Fitting a Minibinder to an Aminomethyl Transferase Family Protein

The site on this aminomethyl transferase family protein, from a Deltaproteobacteria bacterium, posed a problem of mixed chemistry. Its strands set aromatic and aliphatic side chains beside polar ones, and neighboring loops carried aspartates. A binder had to cover the nonpolar patches while replacing the hydrogen bonds that polar groups lose on leaving water.

Target sequence: MAKQSPLADFHRSNGAVFTERDGWLLPIHFGNADAEYNAVRSTAGLIDHCNRGLLQFTGPDRLSFLQGMLSNDLRDIKPGEGQYATVLTQQGKVLGDVRVLRSDNSFYLDLWEVIKDKIVEHLNRYLVADEVEIADRSEGYGILSLQGPQSTGLLRKLVGQAELPGRPAQHVIVNVDGANICVVQDSHTGELGFDLIIPVLALQNVAQRATDAGKQFSTVWVGEEAQNILRIEAGIPRYGVDFTEDNLLLESGLNDAVSFTKGCYLGQEVIERIRSRGHVNKKLVGFLLDGQGPARASALIYASDKEVGNVTSSVWSPGLGRPIALGYVHREFWAAGTKLFIKHDGDLVPATVADLPFLRATDETVSSP

Starting minibinder: SDIIARLTIDELREMIEIVLEAVEEEQAEAAARGESPGGGRFDIEIQSPAQQLSMMLRYELQQKLQ

A model of the two together, with the target as the first chain:
């Protein structure tokens, strides 16, 4: 049976229509996906990230172990800071992406729940002599997200004058109604955003508080349909969709997840070989489509009669007023402006390679209320 | 938890107020020291005993009001 958010009944009472993704029942929308998209672009939206997992690493060797297992450099990360990274096999295959959060006594890894057990099994295989304990905290916490240009103002209604994080993966602990909650700055939509990591006993109270505070901003809950449009417009690839174990880290546009100046880590040999060569053979890029609707996932991409790539994600972009896509294309053809064709329902649809992101964050210079 | 489940709505509201005052006092003391209440500054899992009780009481109140 598919897993459900602790807030499933709360969402049902707010009009959620559910879909199944990666073994989870998730809201596809809360009545109007177009309104949900527009709320994130103009004010703020609320998202339930119940399909994320949380791992805690304790013990005196926690830094050196994670430093050797992850693609990015953790040594200069201070408590209250974090880092985006990936977990690679020895052969350089991407097992998943993670957000690292450093506390005084722990590292936390925030990752898709669907890959969590695979990641734990992998890490345990290499945990031989290191004094590190891995604890799965996923069932004890829920994660909510506030996304949009007015997210700071909305968050202020919940936390008051608490100092808020100002950089990606930076985080602070605040108290809301007698519970410690972790506030992390991060974007999942390309817009300004904050994630709230909340003890499960406090989760419904905080969700209700956010809903009530959101009325001043015309905020709505945002389902998977609008989230998918927003992330694709922002050029944010999704593990399991736009990249998998079958992709090289550097061909997927995840350069922010890798350090080229750190010491040794698992899977590094493949990364260094690509860097020494100076290029990858294919790359995840954006496409602007001339057709009337999005392409199918896995649709083939052609230069004349030659297959040169494939689509991984495609949506209608309300912000651009046209279909857009993410996909891989061979090095000869990945320059922005390159004219290609995408096979769509038996027809070849003109497409133009575009730099990512398609759309940048909305300006929030207007004063909050 | 058996004790909390037997409280009335009025008793839960009264206890929540009392416990929130205790949490606020802990927060004020920790802030004066540059620390998070109940332990490490950035440890997301740490809740003081008063914070744990506050969450349990509020959760029970929500269940009774449904």
């Amino acid at each position: 049976m598919a897993k459900q958010s602790p807030l499933a009944d709360f969402h049902r009472s707010n009009g959620a229509v559910f879909t199944e993704r990666d073994g989870w029942l998730l809201p596809i929308h809360f009545g109007n996906a177009d309104a949900e998209y527009n709320a994130v672009r103009s004010t703020a939206g609320l998202i339930d990230h119940c399909n994320r997992g949380l791992l805690q690493f304790t013990g005196p060797d926690r830094l050196s172990f994670l430093q050797g297992m992850l693609s990015n450099d953790l040594r200069d990360i201070k408590p209250g800071e974090g880092q985006y990274a990936t977990v690679l096999t020895q052969q350089g295959k991407v097992l998943g992406d993670v957000r690292v959060l450093r506390s005084d006594n722990s590292f936390y890894l925030d990752l898709w729940e669907v890959i969590k057990d695979k990641i734990v099994e992998h890490l345990n295989r290499y945990l031989v002599a290191d004094e590190v304990e891995i604890a799965d905290r996923s069932e004890g916490y829920g994660i909510l997200s506030l996304q949009g240009p007015q997210s700071t103002g909305l968050l202020r209604k919940l936390v008051g004058q608490a100092e808020l994080p100002g950089r990606p993966a930076q985080h602070v602990i605040v108290n809301v109604d007698g519970a410690n909650i972790c506030v992390v700055q991060d974007s999942h939509t390309g817009e300004l955003g904050f994630d709230l990591i909340i003890p499960v006993l406090a989760l419904q109270n905080v969700a209700q508080r956010a809903t009530d505070a959101g009325k001043q901003f015309s905020t709505v809950w945002v389902g998977e349909e609008a989230q998918n449009i927003l992330r694709i417009e922002a050029g944010i690839p999704r593990y399991g969709v736009d990249f998998t174990e079958d992709n090289l880290l550097l061909e997927s546009g995840l350069n922010d997840a890798v350090s080229f100046t750190k010491g040794c880590y698992l899977g590094q040999e493949v990364i260094e070989r690509i860097r020494s060569r100076g290029h990858v053979n294919k790359k995840l890029v954006g496409f602007l489509l001339d057709g009337q609707g999005p392409a199918r996932a896995s649709a083939l991409i052609y230069a004349s009669d030659k297959e040169v790539g494939n689509v991984t994600s495609s949506v209608w972009s309300p912000g651009l007023g046209r279909p857009i896509a993410l996909g891989y294309v061979h090095r000869e053809f990945w320059a922005a402006g390159t004219k290609l064709f995408i096979k769509h329902d038996g027809d070849l649809v003109p497409a133009t390679v575009a730099d990512l992101p398609f759309l940048r964050a909305t300006d929030e210079t207007v004063s909050s209320p | 938890s058996d004790i909390i489940a037997r409280l009335t709505i009025d008793e839960l509201r009264e206890m929540i107020e009392i416990v929130l005052e205790a949490v606020e006092e802990e927060q004020a003391e920790a802030a004066a020291r540059g620390e998070s209440p109940g332990g490490g500054r950035f440890d997301i899992e740490i809740q003081s005993p008063a914070q744990q009780l506050s969450m349990m009481l509020r959760y029970e109140l929500q269940q009774k009001l449904q």

The 66-residue binder met the site mainly through loop residues 41 to 47 and its third helix, with some help from the second. All structures and binding outcomes here were computed, and none was tested by experiment.

According to the prediction, Gln27Leu, Glu45Trp and Gln51Asn made the binder far worse at holding the target. Binder Glu45 had formed a hydrogen bond with target Gln56 and a salt bridge with Arg137, while binder Gln27 lay against target Asn175 and binder Gln51 bonded to target Asn180. The mutant could not be placed reliably, perhaps because these polar pairings were disrupted.

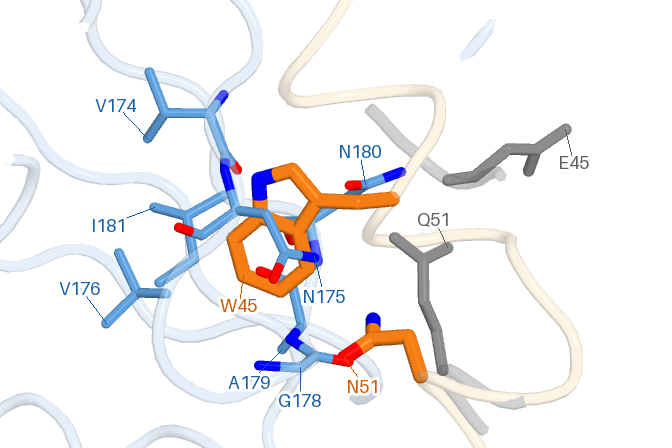
Glu45Trp and Gln51Asn overlaid on the earlier complex near target Asn175, Gly178 and Asn180, with old side chains gray, new ones orange and target residues blue. Each close-up shows one of several predicted models, with close polar atoms joined by dashes; the text counts only contacts that most of the models share.

With Ile44Leu, Met55Arg and Gln66His, predicted affinity was far below that of the working design, still the starting sequence. Binder Ile44 had nestled among target Tyr108, Ile173, Cys182 and Ile197, and binder Met55 against target Ala179, Pro199 and Ala202. No trustworthy complex emerged. A charge on the latter, nonpolar patch was a plausible cause, though it was never tested alone.

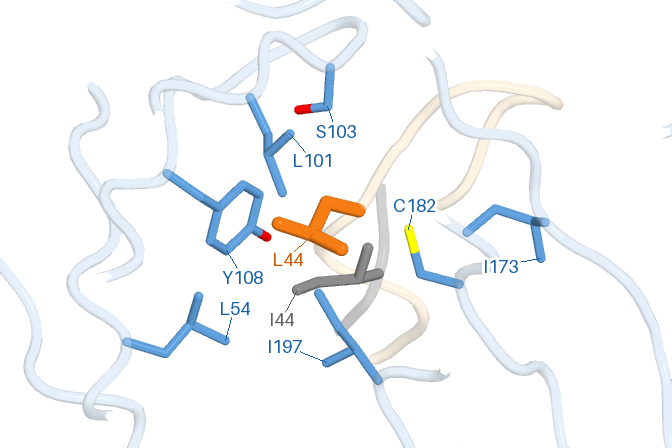
Ile44Leu with target Tyr108, Ile173, Cys182 and Ile197.

Asp43Asn with Glu45Tyr seemed to hurt modelled binding. Binder residue 43 lost its hydrogen bonds to target Ser103 and Asn105. The new tyrosine lay against target Tyr108, Tyr141 and Ile197, but this packing apparently did not repay the loss of both carboxylates' interactions.

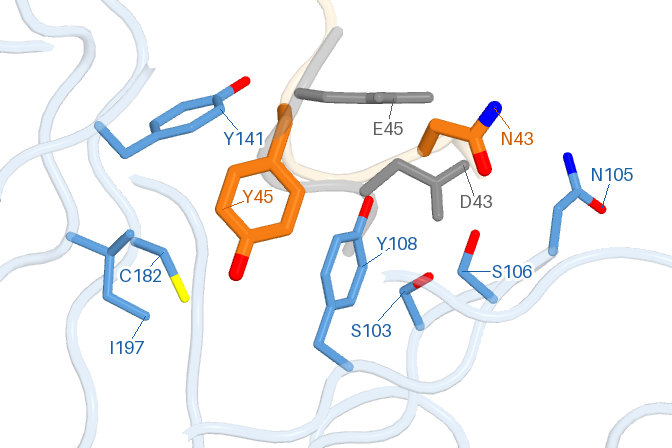
Glu45Tyr and Asp43Asn with target Ser103, Asn105, Tyr108 and Tyr141.

Gln47Tyr, Ser54Ala and Arg58Gln were predicted to make the binder much worse at holding on. The original glutamine had hydrogen-bonded to the backbone of target Asn180, and the serine to that of target Asp177. Alanine cannot supply such a bond and tyrosine may have fitted poorly, but without a dependable structure the cause stayed uncertain.

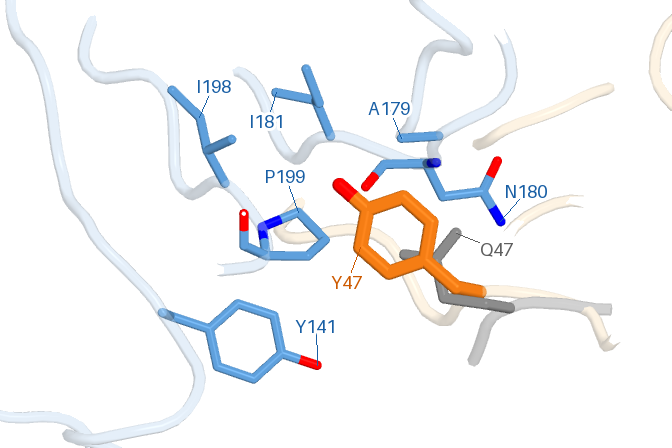
Gln47Tyr overlaid on the earlier complex near target Tyr141, Asn180 and Pro199.

The mutant with Phe42Tyr and Arg58Gln had higher computed affinity and became the working design. The tyrosine kept the ring's contacts with target Pro79, Gly80, Ser103 and Val172, and added packing and a main-chain hydrogen bond to Asp104. The glutamine bonded to the backbone of target Asp177, a residue the arginine had only leaned against. These gains apparently outweighed the loss of binder Glu45's salt bridge. Arg58Gln alone was therefore unlikely to explain the preceding failure.

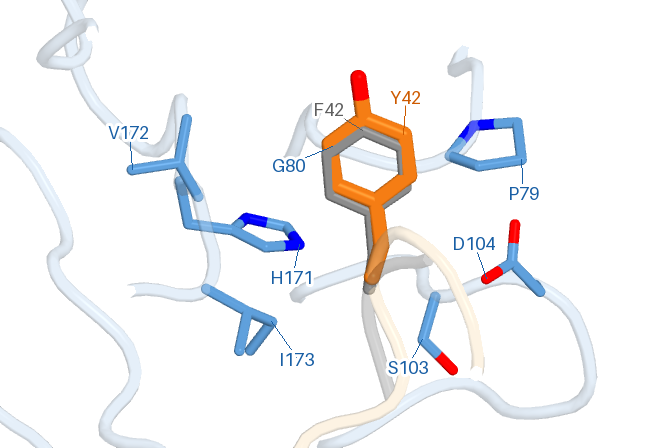
Phe42Tyr with target Pro79, Gly80, Ser103 and Asp104.

Gly38Leu, Asp43Lys and Gln58Val seemed to hurt predicted binding severely, leaving no credible placement. Binder Asp43 had bonded to target Ser103 and the backbone of Asp104 and Asn105. Lysine might have looked attractive beside the target's acidic Asp104, but its side chain cannot accept hydrogen bonds. Valine also removed the amide that bonded to target Asp177, and replacing glycine may have constrained the binder's loop.

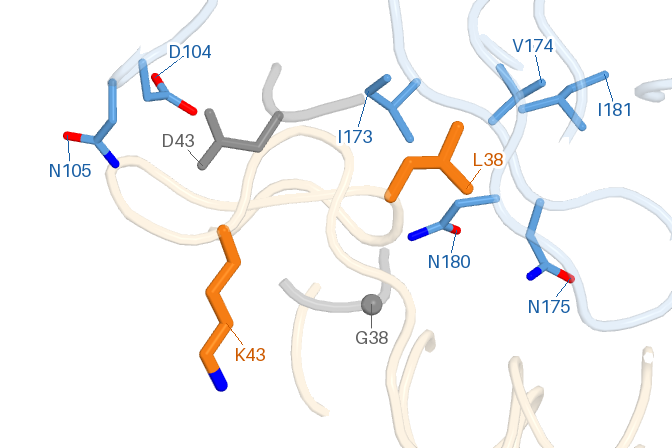
Asp43Lys and Gly38Leu overlaid on the earlier complex near target Asp104, Asn105 and Asn175.

In the prediction, Ser54Leu and Gln62Asn weakened the binder's hold. The leucine rested on target Gly178, which the serine had only grazed. The asparagine still touched target Gln204 but no longer hydrogen-bonded to it, possibly for lack of reach.

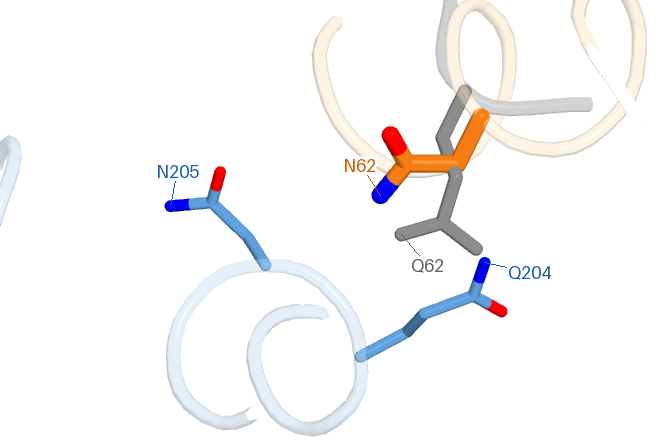
Gln62Asn with target Gln204 and Asn205.

For Leu20His with Arg41Tyr, expected affinity was lower than the working design's. The histidine gained a bond to the backbone of target Asp177, while the tyrosine lay against target Asp104 without the arginine's main-chain bond. Binder Tyr42 gained bonds to target His171 but left Pro79, and binder Asp43 lost its bond to target Asp104. The rearranged loop may have cost more than the new bonds returned.

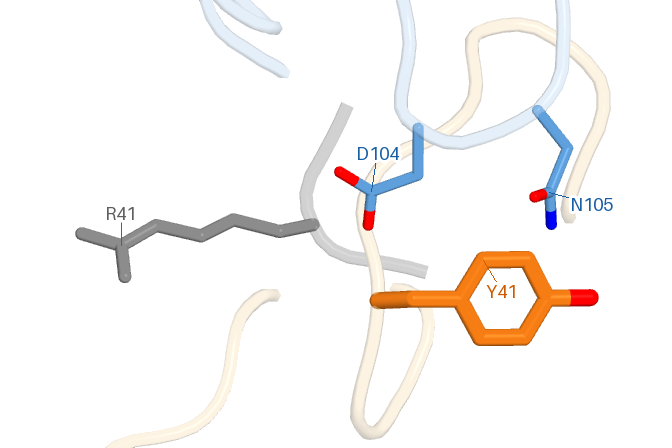
Arg41Tyr with target Asp104 and Asn105.

Tyr42Phe, Ile46Pro and Ser54Asn appeared to harm binding in the model. The phenylalanine stopped packing against target Asp104, yet the proline preserved a main-chain bond to target Asn180, and the asparagine gained a bond to the backbone of target Asp177. Binder Glu45 even recovered its salt bridge, so the contacts did not readily explain the decline.

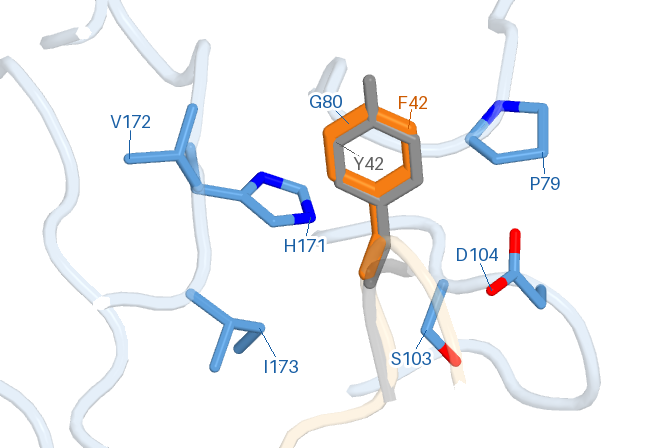
Tyr42Phe with target Pro79, Ser103, Asp104 and Val172.

By the calculation, Ile44Trp and Gln51Val left the binder worse at holding the target. The tryptophan touched more of the nonpolar patch, adding target Leu54 and Ile173. However, valine could not reproduce the glutamine's hydrogen bond to target Asn180, and binder Ile46 lost its bond to the same residue. Wider packing apparently did not compensate.

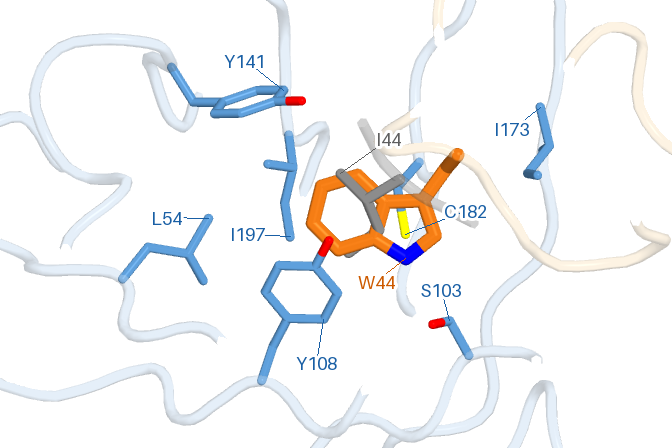
Ile44Trp with target Leu54, Tyr108, Ile173 and Cys182.

The mutant carrying Ser54Tyr and Gln58Lys had far lower predicted affinity. Both new side chains engaged target Asp177, the tyrosine by a hydrogen bond and the lysine by a salt bridge, while the glutamine's bond to its backbone disappeared. Exposed salt bridges often yield little because water competes for the charges, but the contacts did not account for so large a drop.

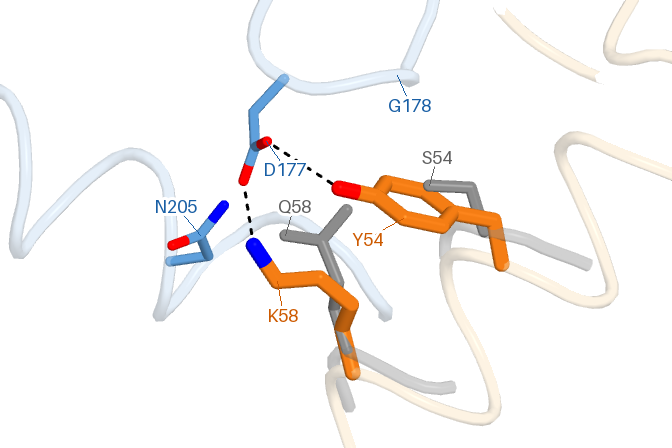
Ser54Tyr and Gln58Lys with target Asp177, Gly178 and Asn205.

Gln27Asn, Glu45Asp and Gln62Asn together seemed hardly to matter for computed binding, and were not kept. Each shortened a side chain while preserving its functional group. Binder Asn27 stayed against target Asn175, the aspartate bonded to target Gln56 as well as Tyr108, and binder Asn62 bonded to target Asn205 in place of Gln204. Each group still found a partner, which probably explained the tolerance.

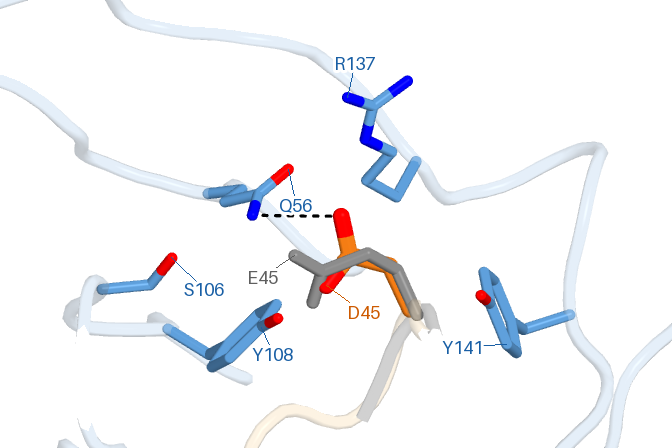
Glu45Asp with target Gln56, Tyr108 and Arg137.

Tyr42Phe and Glu45His were predicted to weaken the binder's hold greatly, and no reliable complex was found. Phenylalanine had been accommodated at binder position 42 before, so suspicion fell more on the histidine. It replaced a carboxylate that had bonded to target Tyr108 near the positive Arg137.

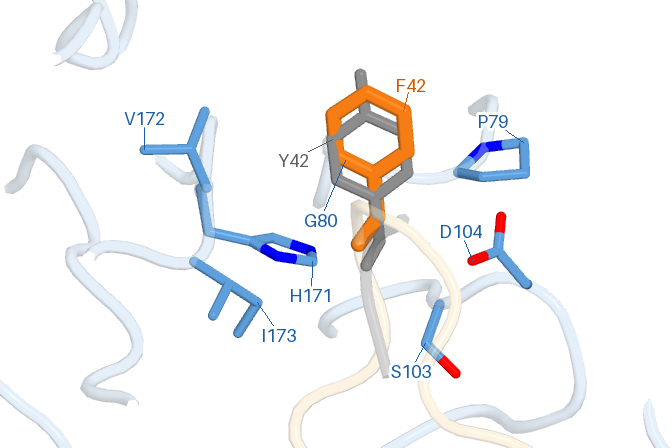
Tyr42Phe with target Pro79, Gly80, Asp104 and His171.

With Ile46Ala, Gln52Lys and Ser54Asn, modelled affinity was higher, and this mutant became the working design. The asparagine bonded to the backbone of target Asp177 and Gly178, which the serine had scarcely reached. The alanine retained the main-chain bond to target Asn180, and binder residue 52 had no lasting contact before or after. Binder Asp43 gave up its bond to target Ser103, while binder Glu45 settled against target Tyr108 and Arg137. Ser54Asn was an appealing explanation, but it had also appeared in a poorer mutant and could not take sole credit.

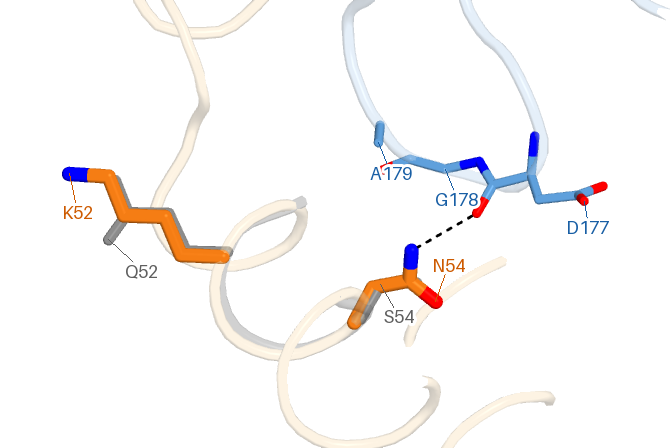
Ser54Asn and Gln52Lys with target Asp177, Gly178 and Ala179.

Glu45Asp, Ala50Leu and Gln62Asn seemed to hurt predicted binding. By now, binder Glu45 bonded to target Gln56 and Tyr108 and formed a salt bridge with Arg137, all of which the aspartate merely brushed. Binder residue 62 lost its bond to the backbone of target Asn205, and the leucine found no steady partner. Both shortenings had been tolerated earlier, suggesting that reach mattered more in this background, although an indirect effect of the leucine remained possible.

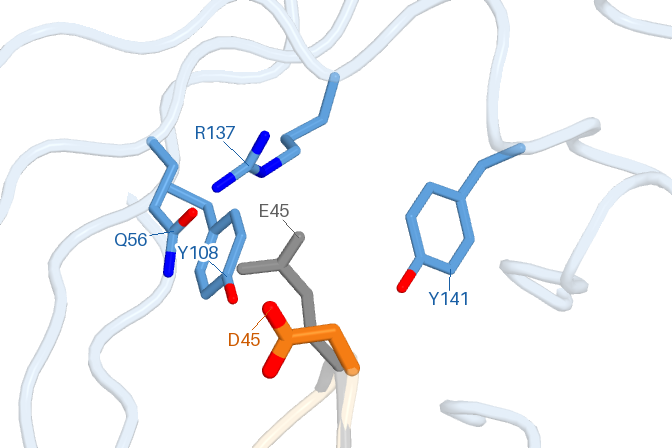
Glu45Asp with target Gln56, Tyr108, Arg137 and Tyr141.

The best design overall carried Phe42Tyr, Ile46Ala, Gln52Lys, Ser54Asn and Arg58Gln. Its interface was modelled with confidence, and it was predicted to bind far better than the starting design.

Final sequence: SDIIARLTIDELREMIEIVLEAVEEEQAEAAARGESPGGGRYDIEAQSPAQKLNMMLQYELQQKLQ

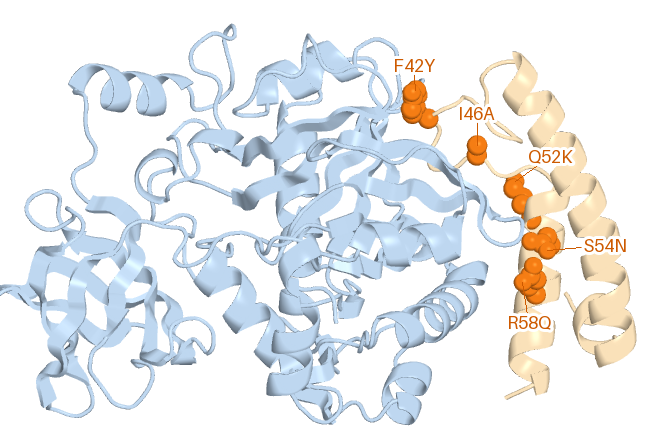
The final complex, with the target pale blue, the binder pale orange and side chains that differ from the start as orange spheres.

In the binder's loop, the predictions favored tyrosine at 42 against target Pro79, Gly80 and Ser103, isoleucine at 44 against target Tyr108 and Cys182, and glutamate at 45 reaching target Gln56, Tyr108 and Arg137. Binder Arg41 and Asp43 were best retained beside target Asp104, while position 46 bonded through its main chain, so alanine sufficed. Beyond it, the favored side chains were mostly neutral amides: glutamines at 47 and 51 for target Asn180, asparagine at 54 and glutamine at 58 for the backbone around target Asp177, and glutamine at 62 for target Gln204 and Asn205. Binder Met55 and Tyr59 covered the nonpolar surface around target Pro199 and Leu201.

The predictions disfavored mutants with rings at binder position 45, positive charges at 43 or 55, or bulky residues at 54. Because mutations always came in groups, these preferences remained inferences, but added bulk repeatedly failed to make up for lost hydrogen bonds.